Substitutions in a minibinder against a bacterial OmpR family response regulator

The target was a bacterial DNA-binding response regulator of the OmpR family, and the starting design was a helical minibinder of 63 residues. All structures and changes in binding were computed, not measured.

Target sequence: MKKKLLIVDDDLSILKLLNFILSKDYDCVVKNNGIDAFGWLEDGNFPDLILSDLQMPYFDGQSFAKNVKISGFYRDIPVLLLSAAHDLDEQVSNMPFKIDGYMHKPFKPNELKSAINQLLQVYESSHV

Starting design: MLTLDELAARLSPEERAVLERLRRKNIRIFYGEDGEEPAEEMDRLYAELLQADPNFIEDVMAQ

Backbone model:
């Protein structure tokens, strides 16, 4: 049974390309903004991992990740953030909540899959 | 399976311009720079994507 990913990015061409690449290994749901992504969670949907762009207009990836991680219902879902920010390490270290992973852009498809799988494996290992 | 050039030949001039803009952008996002090998990898991905999602260009243009 494929793991389910929620993929959030405001750029439709990136979303469709990510969906195409990742759907070979995962069951993917794509949303083009944080409001609709969080609404999808609130409809009772629970992915195995959330992949979100950090730099989105209006409801950015940090705000989206914050709302996930402060929720008693969703906080255990691993979140992987993507960003081109030069100071990404500093931005993540300054967040008032713990993020599960992040990657700099550019990212190669195989490296992205490896990062996703590593976070998914950590979750399964927590039952030991 | 058709190549990206063969698929692009079926597009209008406006659609081809959009495709080229998206292709260049996504090479930078996924590979970091526009070069021969990243371009070839992106071309293969776009050829597969356009065949799997025939409305891809129209959907992006409507965004």
């Amino acid at each position: 049974m494929k793991k389910k990913l929620l993929i959030v990015d405001d750029d439709l061409s990136i979303l469709k390309l990510l969906n195409f690449i990742l759907s070979k290994d995962y069951d993917c749901v794509v949303k083009n903004n944080g409001i609709d992504a969080f609404g999808w969670l609130e409809d009772g949907n629970f992915p195995d991992l959330i992949l979100s762009d950090l730099q989105m207009p209006y409801f950015d990836g940090q705000s989206f990740a914050k709302n996930v991680k402060i929720s008693g219902f969703y906080r255990d879902i691993p979140v992987l953030l993507l960003s081109a920010a030069h100071d990404l390490d500093e931005q993540v270290s300054n967040m008032p909540f713990k993020i599960d992973g992040y990657m700099h852009k550019p990212f190669k498809p195989n490296e992205l899959k490896s990062a996703i799988n590593q976070l998914l494996q950590v979750y399964e290992s927590s039952h030991v | 399976m058709l190549t990206l050039d063969e698929l692009a030949a079926r597009l209008s001039p406006e659609e081809r311009a959009v495709l080229e803009r998206l292709r260049r952008k996504n090479i930078r996002i996924f590979y970091g720079e526009d070069g021969e090998e990243p371009a070839e990898e992106m071309d293969r991905l776009y050829a597969e994507l356009l065949q799997a999602d025939p409305n891809f260009i129209e959907d992006v243009m409507a965004q």

The design lay across a largely nonpolar helical face of the target and the loop at K105 to K108. Binder helix 2 reached from target D11 and S13 across I14 and L17 to F107 and P109. Helix 3 covered target L17, F20 and I21, while helix 4 and its flanking loops met L12, S13 and K16. Each variant was made from the best design so far, the incumbent, and compared with it.

Variant 1. I29E against the incumbent was a tie in predicted binding. In helix 2, I29 had packed on target I14 and formed a backbone hydrogen bond with F107. Glutamate kept the I14 contact and traded the hydrogen bond for a salt bridge to target K105, apparently an even exchange. The starting design stayed.

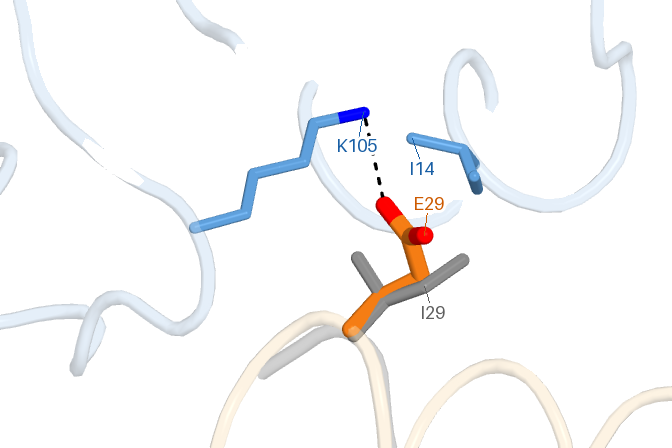
I29E beside target I14 and K105, with the old side chain gray, the new one orange and target residues blue. These views use one predicted model apiece and draw its polar contacts as dashes; a bond that most other predictions lack is treated as absent in the text.

Variant 2. Under F56L, predicted affinity fell sharply. The ring of F56, in helix 4, had rested on target S13 and K16, and with leucine no reliable binding pose emerged. A smaller, branched side chain probably could not replace that broad, flat surface.

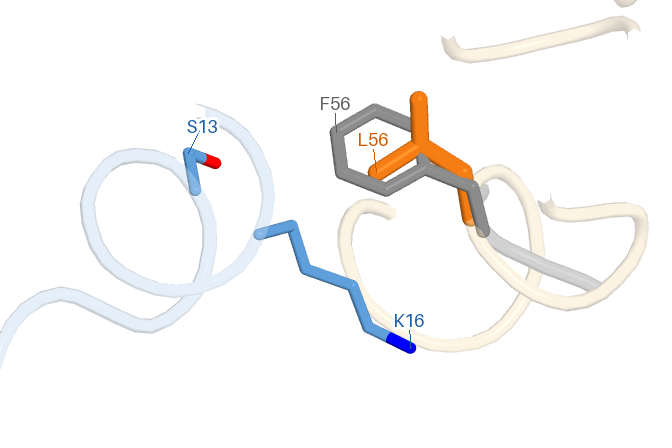
F56L with target S13 and K16.

Variant 3. For D53N, the predicted outcome was a loss of affinity. D53, in the loop before helix 4, had formed a salt bridge with target K16, whereas asparagine made no lasting contact. The two side chains are similar in size, which pointed to the charge as the useful feature.

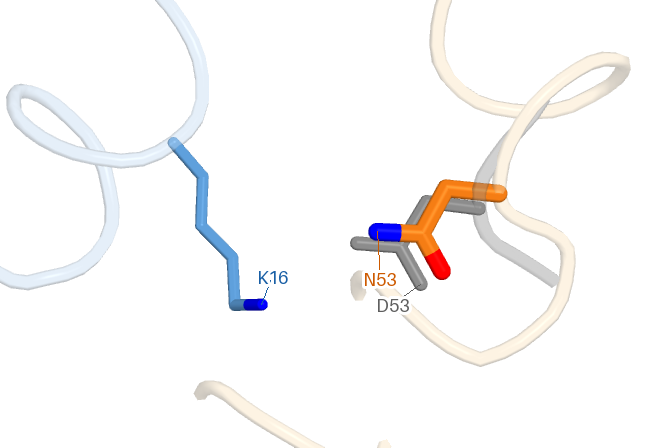
D53N with target K16.

Variant 4. With E37G, computed binding was flat. Neither glutamate nor glycine at this loop position touched the target consistently. Binder F30 lost its contact with target P109 at no evident cost, and the substitution was not kept.

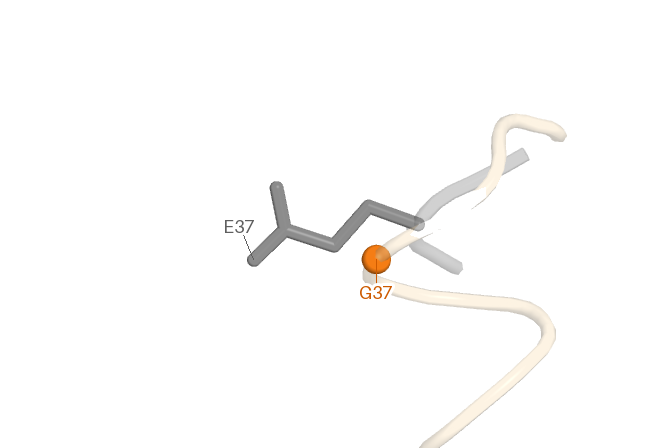
E37G, with no target residue near enough to be drawn.

Variant 5. D59Q came out level with the incumbent in predicted binding. D59, in helix 4, had packed against target K16 and formed a salt bridge with it. Glutamine offered a hydrogen bond instead, and binder V60 came away from target S13. A neutral partner seemed sufficient here, perhaps because D53 still supplied a charge.

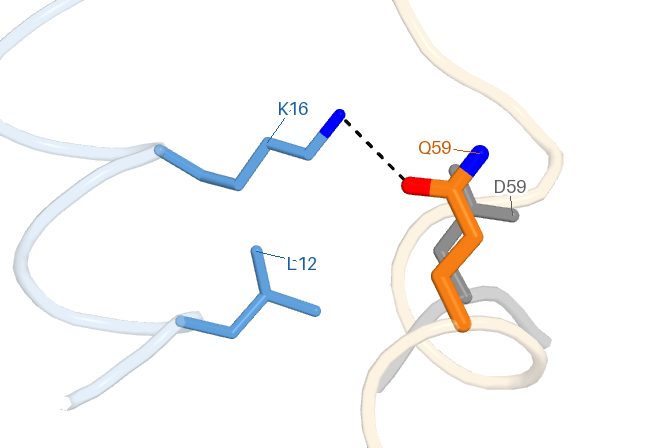
D59Q with target L12 and K16.

Variant 6. F56G sent modelled affinity far down. Glycine removed the side chain that had covered target S13 and K16, and again the complex could not be placed with confidence. Glycine also tends to destabilize helices, but the similar result with leucine suggested that the missing ring mattered.

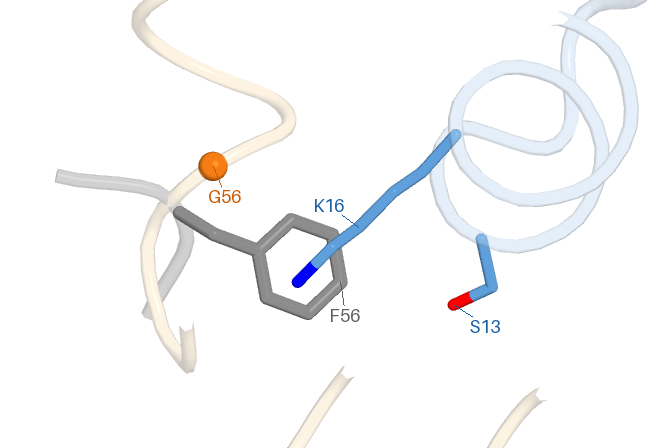
F56G with target S13 and K16.

Variant 7. For A52S, the prediction was no real change in affinity. A52, in helix 3, had packed on target F20, which the more polar serine only grazed. This small contact appeared to contribute little, and alanine stayed.

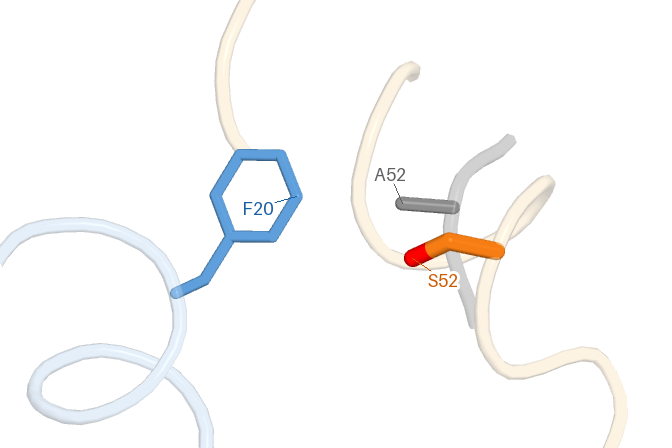
A52S with target F20.

Variant 8. The call for I29P was about the same predicted binding, although the pose shifted. Proline, which has no backbone NH to donate, gave up the contacts with target I14 and F107 and just brushed K108. Binder N26 took over the I14 packing and the backbone hydrogen bond to F107, and I27 also met F107. Meanwhile, binder K25 lost its hydrogen bond to target S13, and F30 left L17 and L18. Gains and losses seemed to cancel.

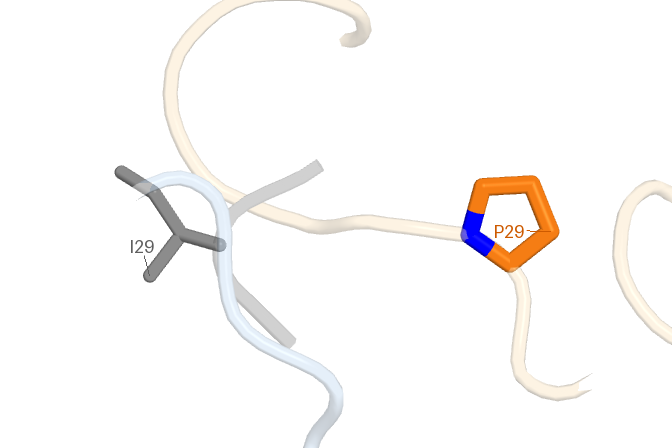
I29P with the old binder laid onto the new pose and no target residue near enough to be drawn.

Variant 9. D59S and the incumbent were evenly matched in computed binding. Serine gave up the salt bridge and lay only lightly against target L12 and K16, while binder F30 lost target P109. As with glutamine, the charge at 59 looked dispensable. The starting design remained the incumbent.

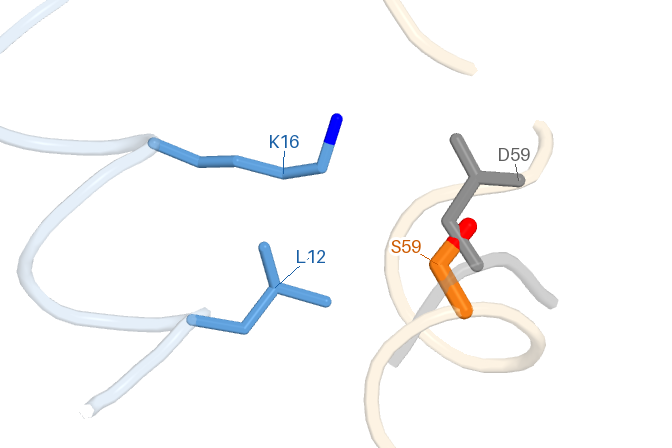
D59S with target L12 and K16.

Variant 10. Under N26F, predicted affinity rose. In helix 2, N26 had hydrogen-bonded to target S13 and packed on L17, whereas phenylalanine packed across S13, I14 and L17. Binder K25 gained target I14 and L45 gained L17, while Y31 lost P109 and V60 lost L12. Covering this mostly nonpolar patch with a ring was probably worth more than the hydrogen bond. N26F was carried forward.

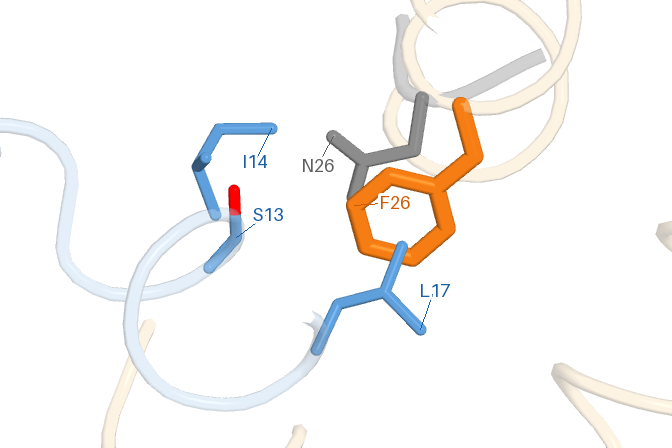
N26F with target S13, I14 and L17.

Variant 11. For L49R, the predicted outcome was a large loss of affinity. L49, in helix 3, had sat on target L17 and F20, and arginine yielded no trustworthy pose. A long, positive side chain likely suited neither this hydrophobic surface nor the nearby target K16.

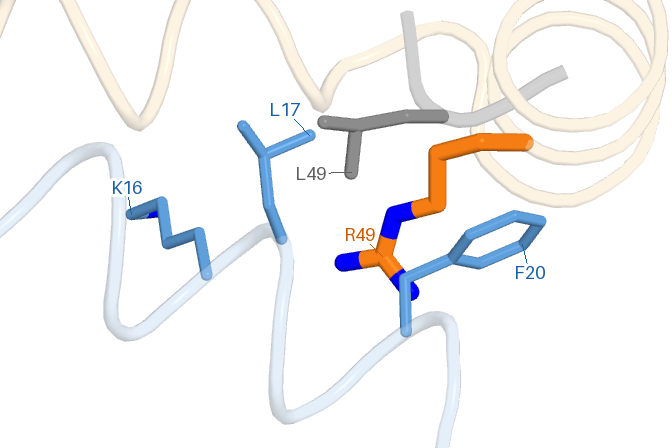
L49R with target K16, L17 and F20.

Variant 12. With L49I, modelled binding was also far down. Isoleucine kept target F20 but no longer reached L17, and binder L45 lost L17 too. Since isoleucine branches closer to the backbone than leucine, this position seemed to need a particular shape as well as hydrophobicity.

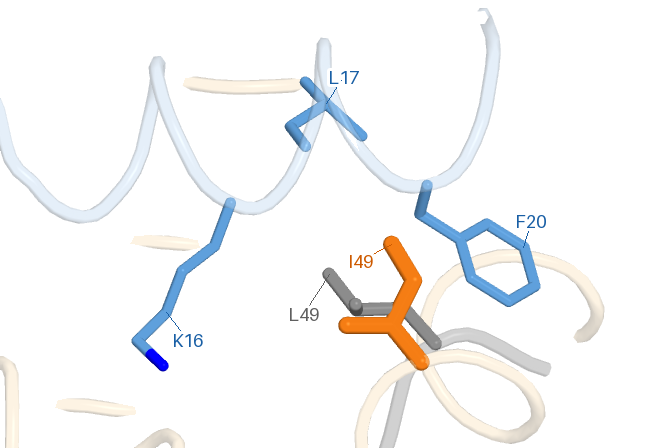
L49I with target K16, L17 and F20.

Variant 13. K25R against the incumbent gave a large predicted advantage to the incumbent. K25, in helix 2, had combined a salt bridge to target D11 with a hydrogen bond to S13 and packing on I14. Arginine kept only the salt bridge. Binder F30 also lost target I21, though Y31 regained P109. The bulkier guanidinium group may have fitted poorly despite carrying the same charge.

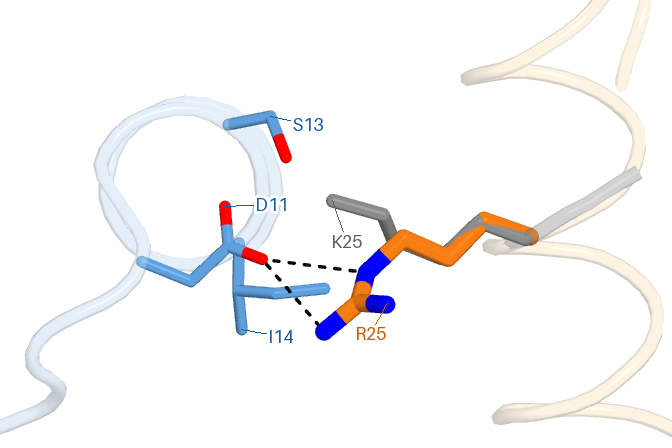
K25R with target D11, S13 and I14.

Variant 14. I29M raised predicted affinity. Methionine preserved isoleucine's packing on target I14 and its backbone hydrogen bond with F107, and added packing on L18 and F107. Its longer, flexible chain presumably reached further into the nonpolar space between the target's helix and loop. The incumbent became N26F/I29M.

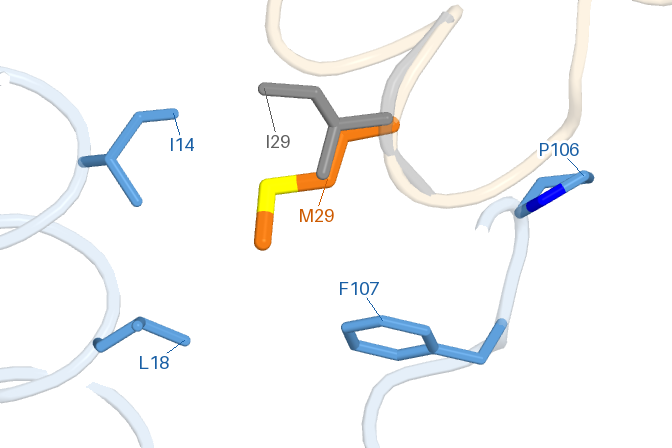
I29M with target I14, L18, P106 and F107.

Variant 15. D59W brought a computed loss of affinity. Tryptophan packed on target L12 and K16 but gave up the salt bridge. Binder L22 lost target S13 and L45 lost F20 and I21, while K25 gained packing on D11. Because glutamine and serine had been tolerated, bulk that disturbed other contacts was a likelier cause than the missing charge.

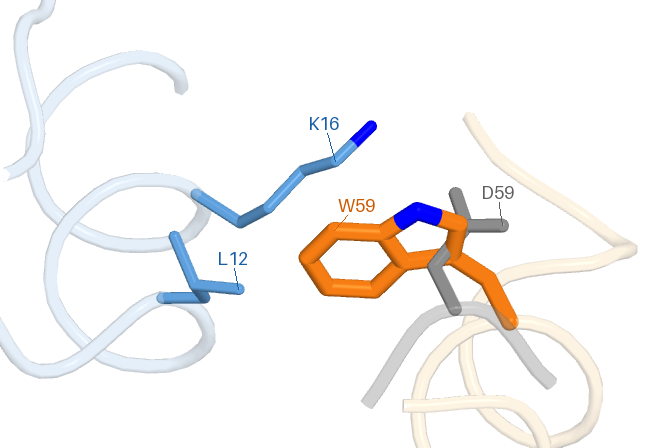
D59W with target L12 and K16.

Variant 16. The call for F30L was essentially unchanged predicted binding. F30, in helix 2, had spanned target L17, I21, F107, K108 and P109. Leucine packed only on L17 and F107 but added a backbone hydrogen bond to K108. Binder Y31 picked up target P109, and M29 lost L18. The new contacts may have offset the smaller footprint, and phenylalanine stayed.

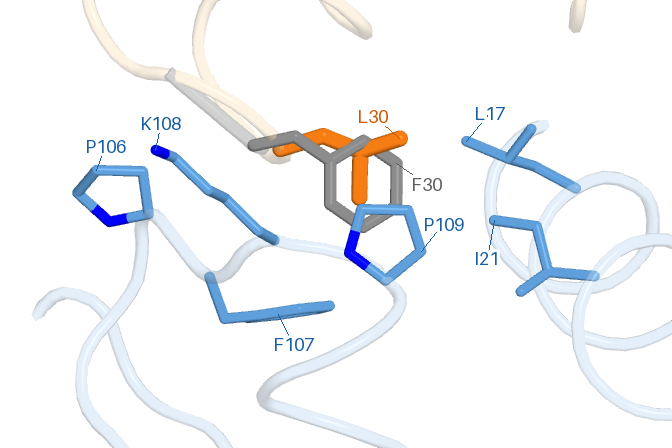
F30L with target L17, I21, P106, F107, K108 and P109.

Variant 17. L22T had the advantage over the incumbent in predicted binding. L22, in helix 2, had packed on target S13, which the smaller, polar threonine scarcely reached. Binder K25 gained packing on target D11, and F30 lost K108. These contacts did not clearly explain the gain. The incumbent became L22T/N26F/I29M.

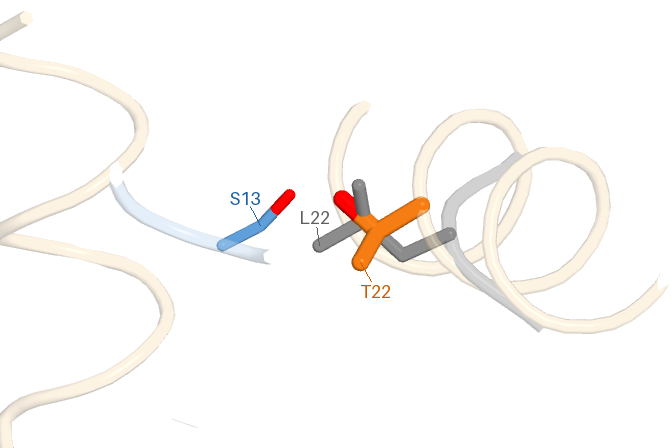
L22T with target S13.

Variant 18. Under Y31P, modelled affinity went down. Y31, in helix 2, had only skimmed target P106 and K108. Proline packed on P106 and F107, and binder F30 regained target K108, so the contacts did not account for the loss. Proline may have strained the helix backbone. Tyrosine was retained.

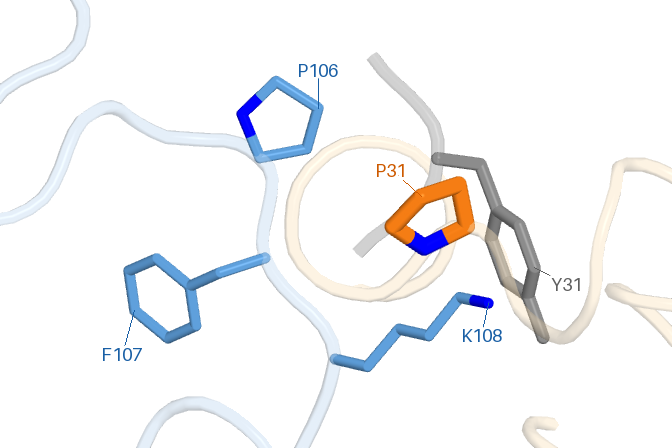
Y31P with target P106, F107 and K108.

The best design overall was L22T/N26F/I29M. It had a confidently modelled interface and was predicted to bind far better than the start.

Final design: MLTLDELAARLSPEERAVLERTRRKFIRMFYGEDGEEPAEEMDRLYAELLQADPNFIEDVMAQ

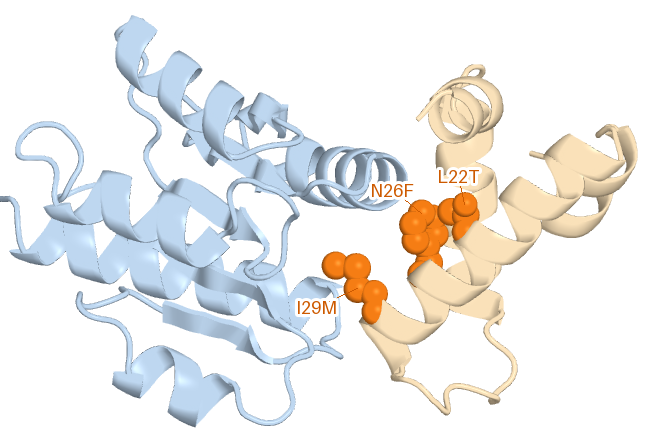
The final complex, with the target pale blue, the binder pale orange and the side chains that differ from the start as orange spheres.

The predictions favored close nonpolar coverage of target I14, L17, L18, F20 and F107. On the binder, that meant an aromatic ring at 26, a long, flexible methionine at 29 and leucine specifically at 49. Position 30 accepted phenylalanine or leucine, and L45, though never varied, covered target L17, F20 and I21. Around target D11, S13 and K16, the predictions favored lysine at binder position 25, phenylalanine at 56 and a negative charge at 53. Threonine was preferred to leucine at 22 for unclear reasons, while 37, 52 and 59 tolerated the small or polar replacements tried.

The changes to avoid, by these predictions, were removing the ring at 56, neutralizing 53, and placing a bulky ring at 59 or proline at 31. Arginine or isoleucine at 49 and arginine at 25 were strongly disfavored, so even a conservative swap could be costly where the fit was close.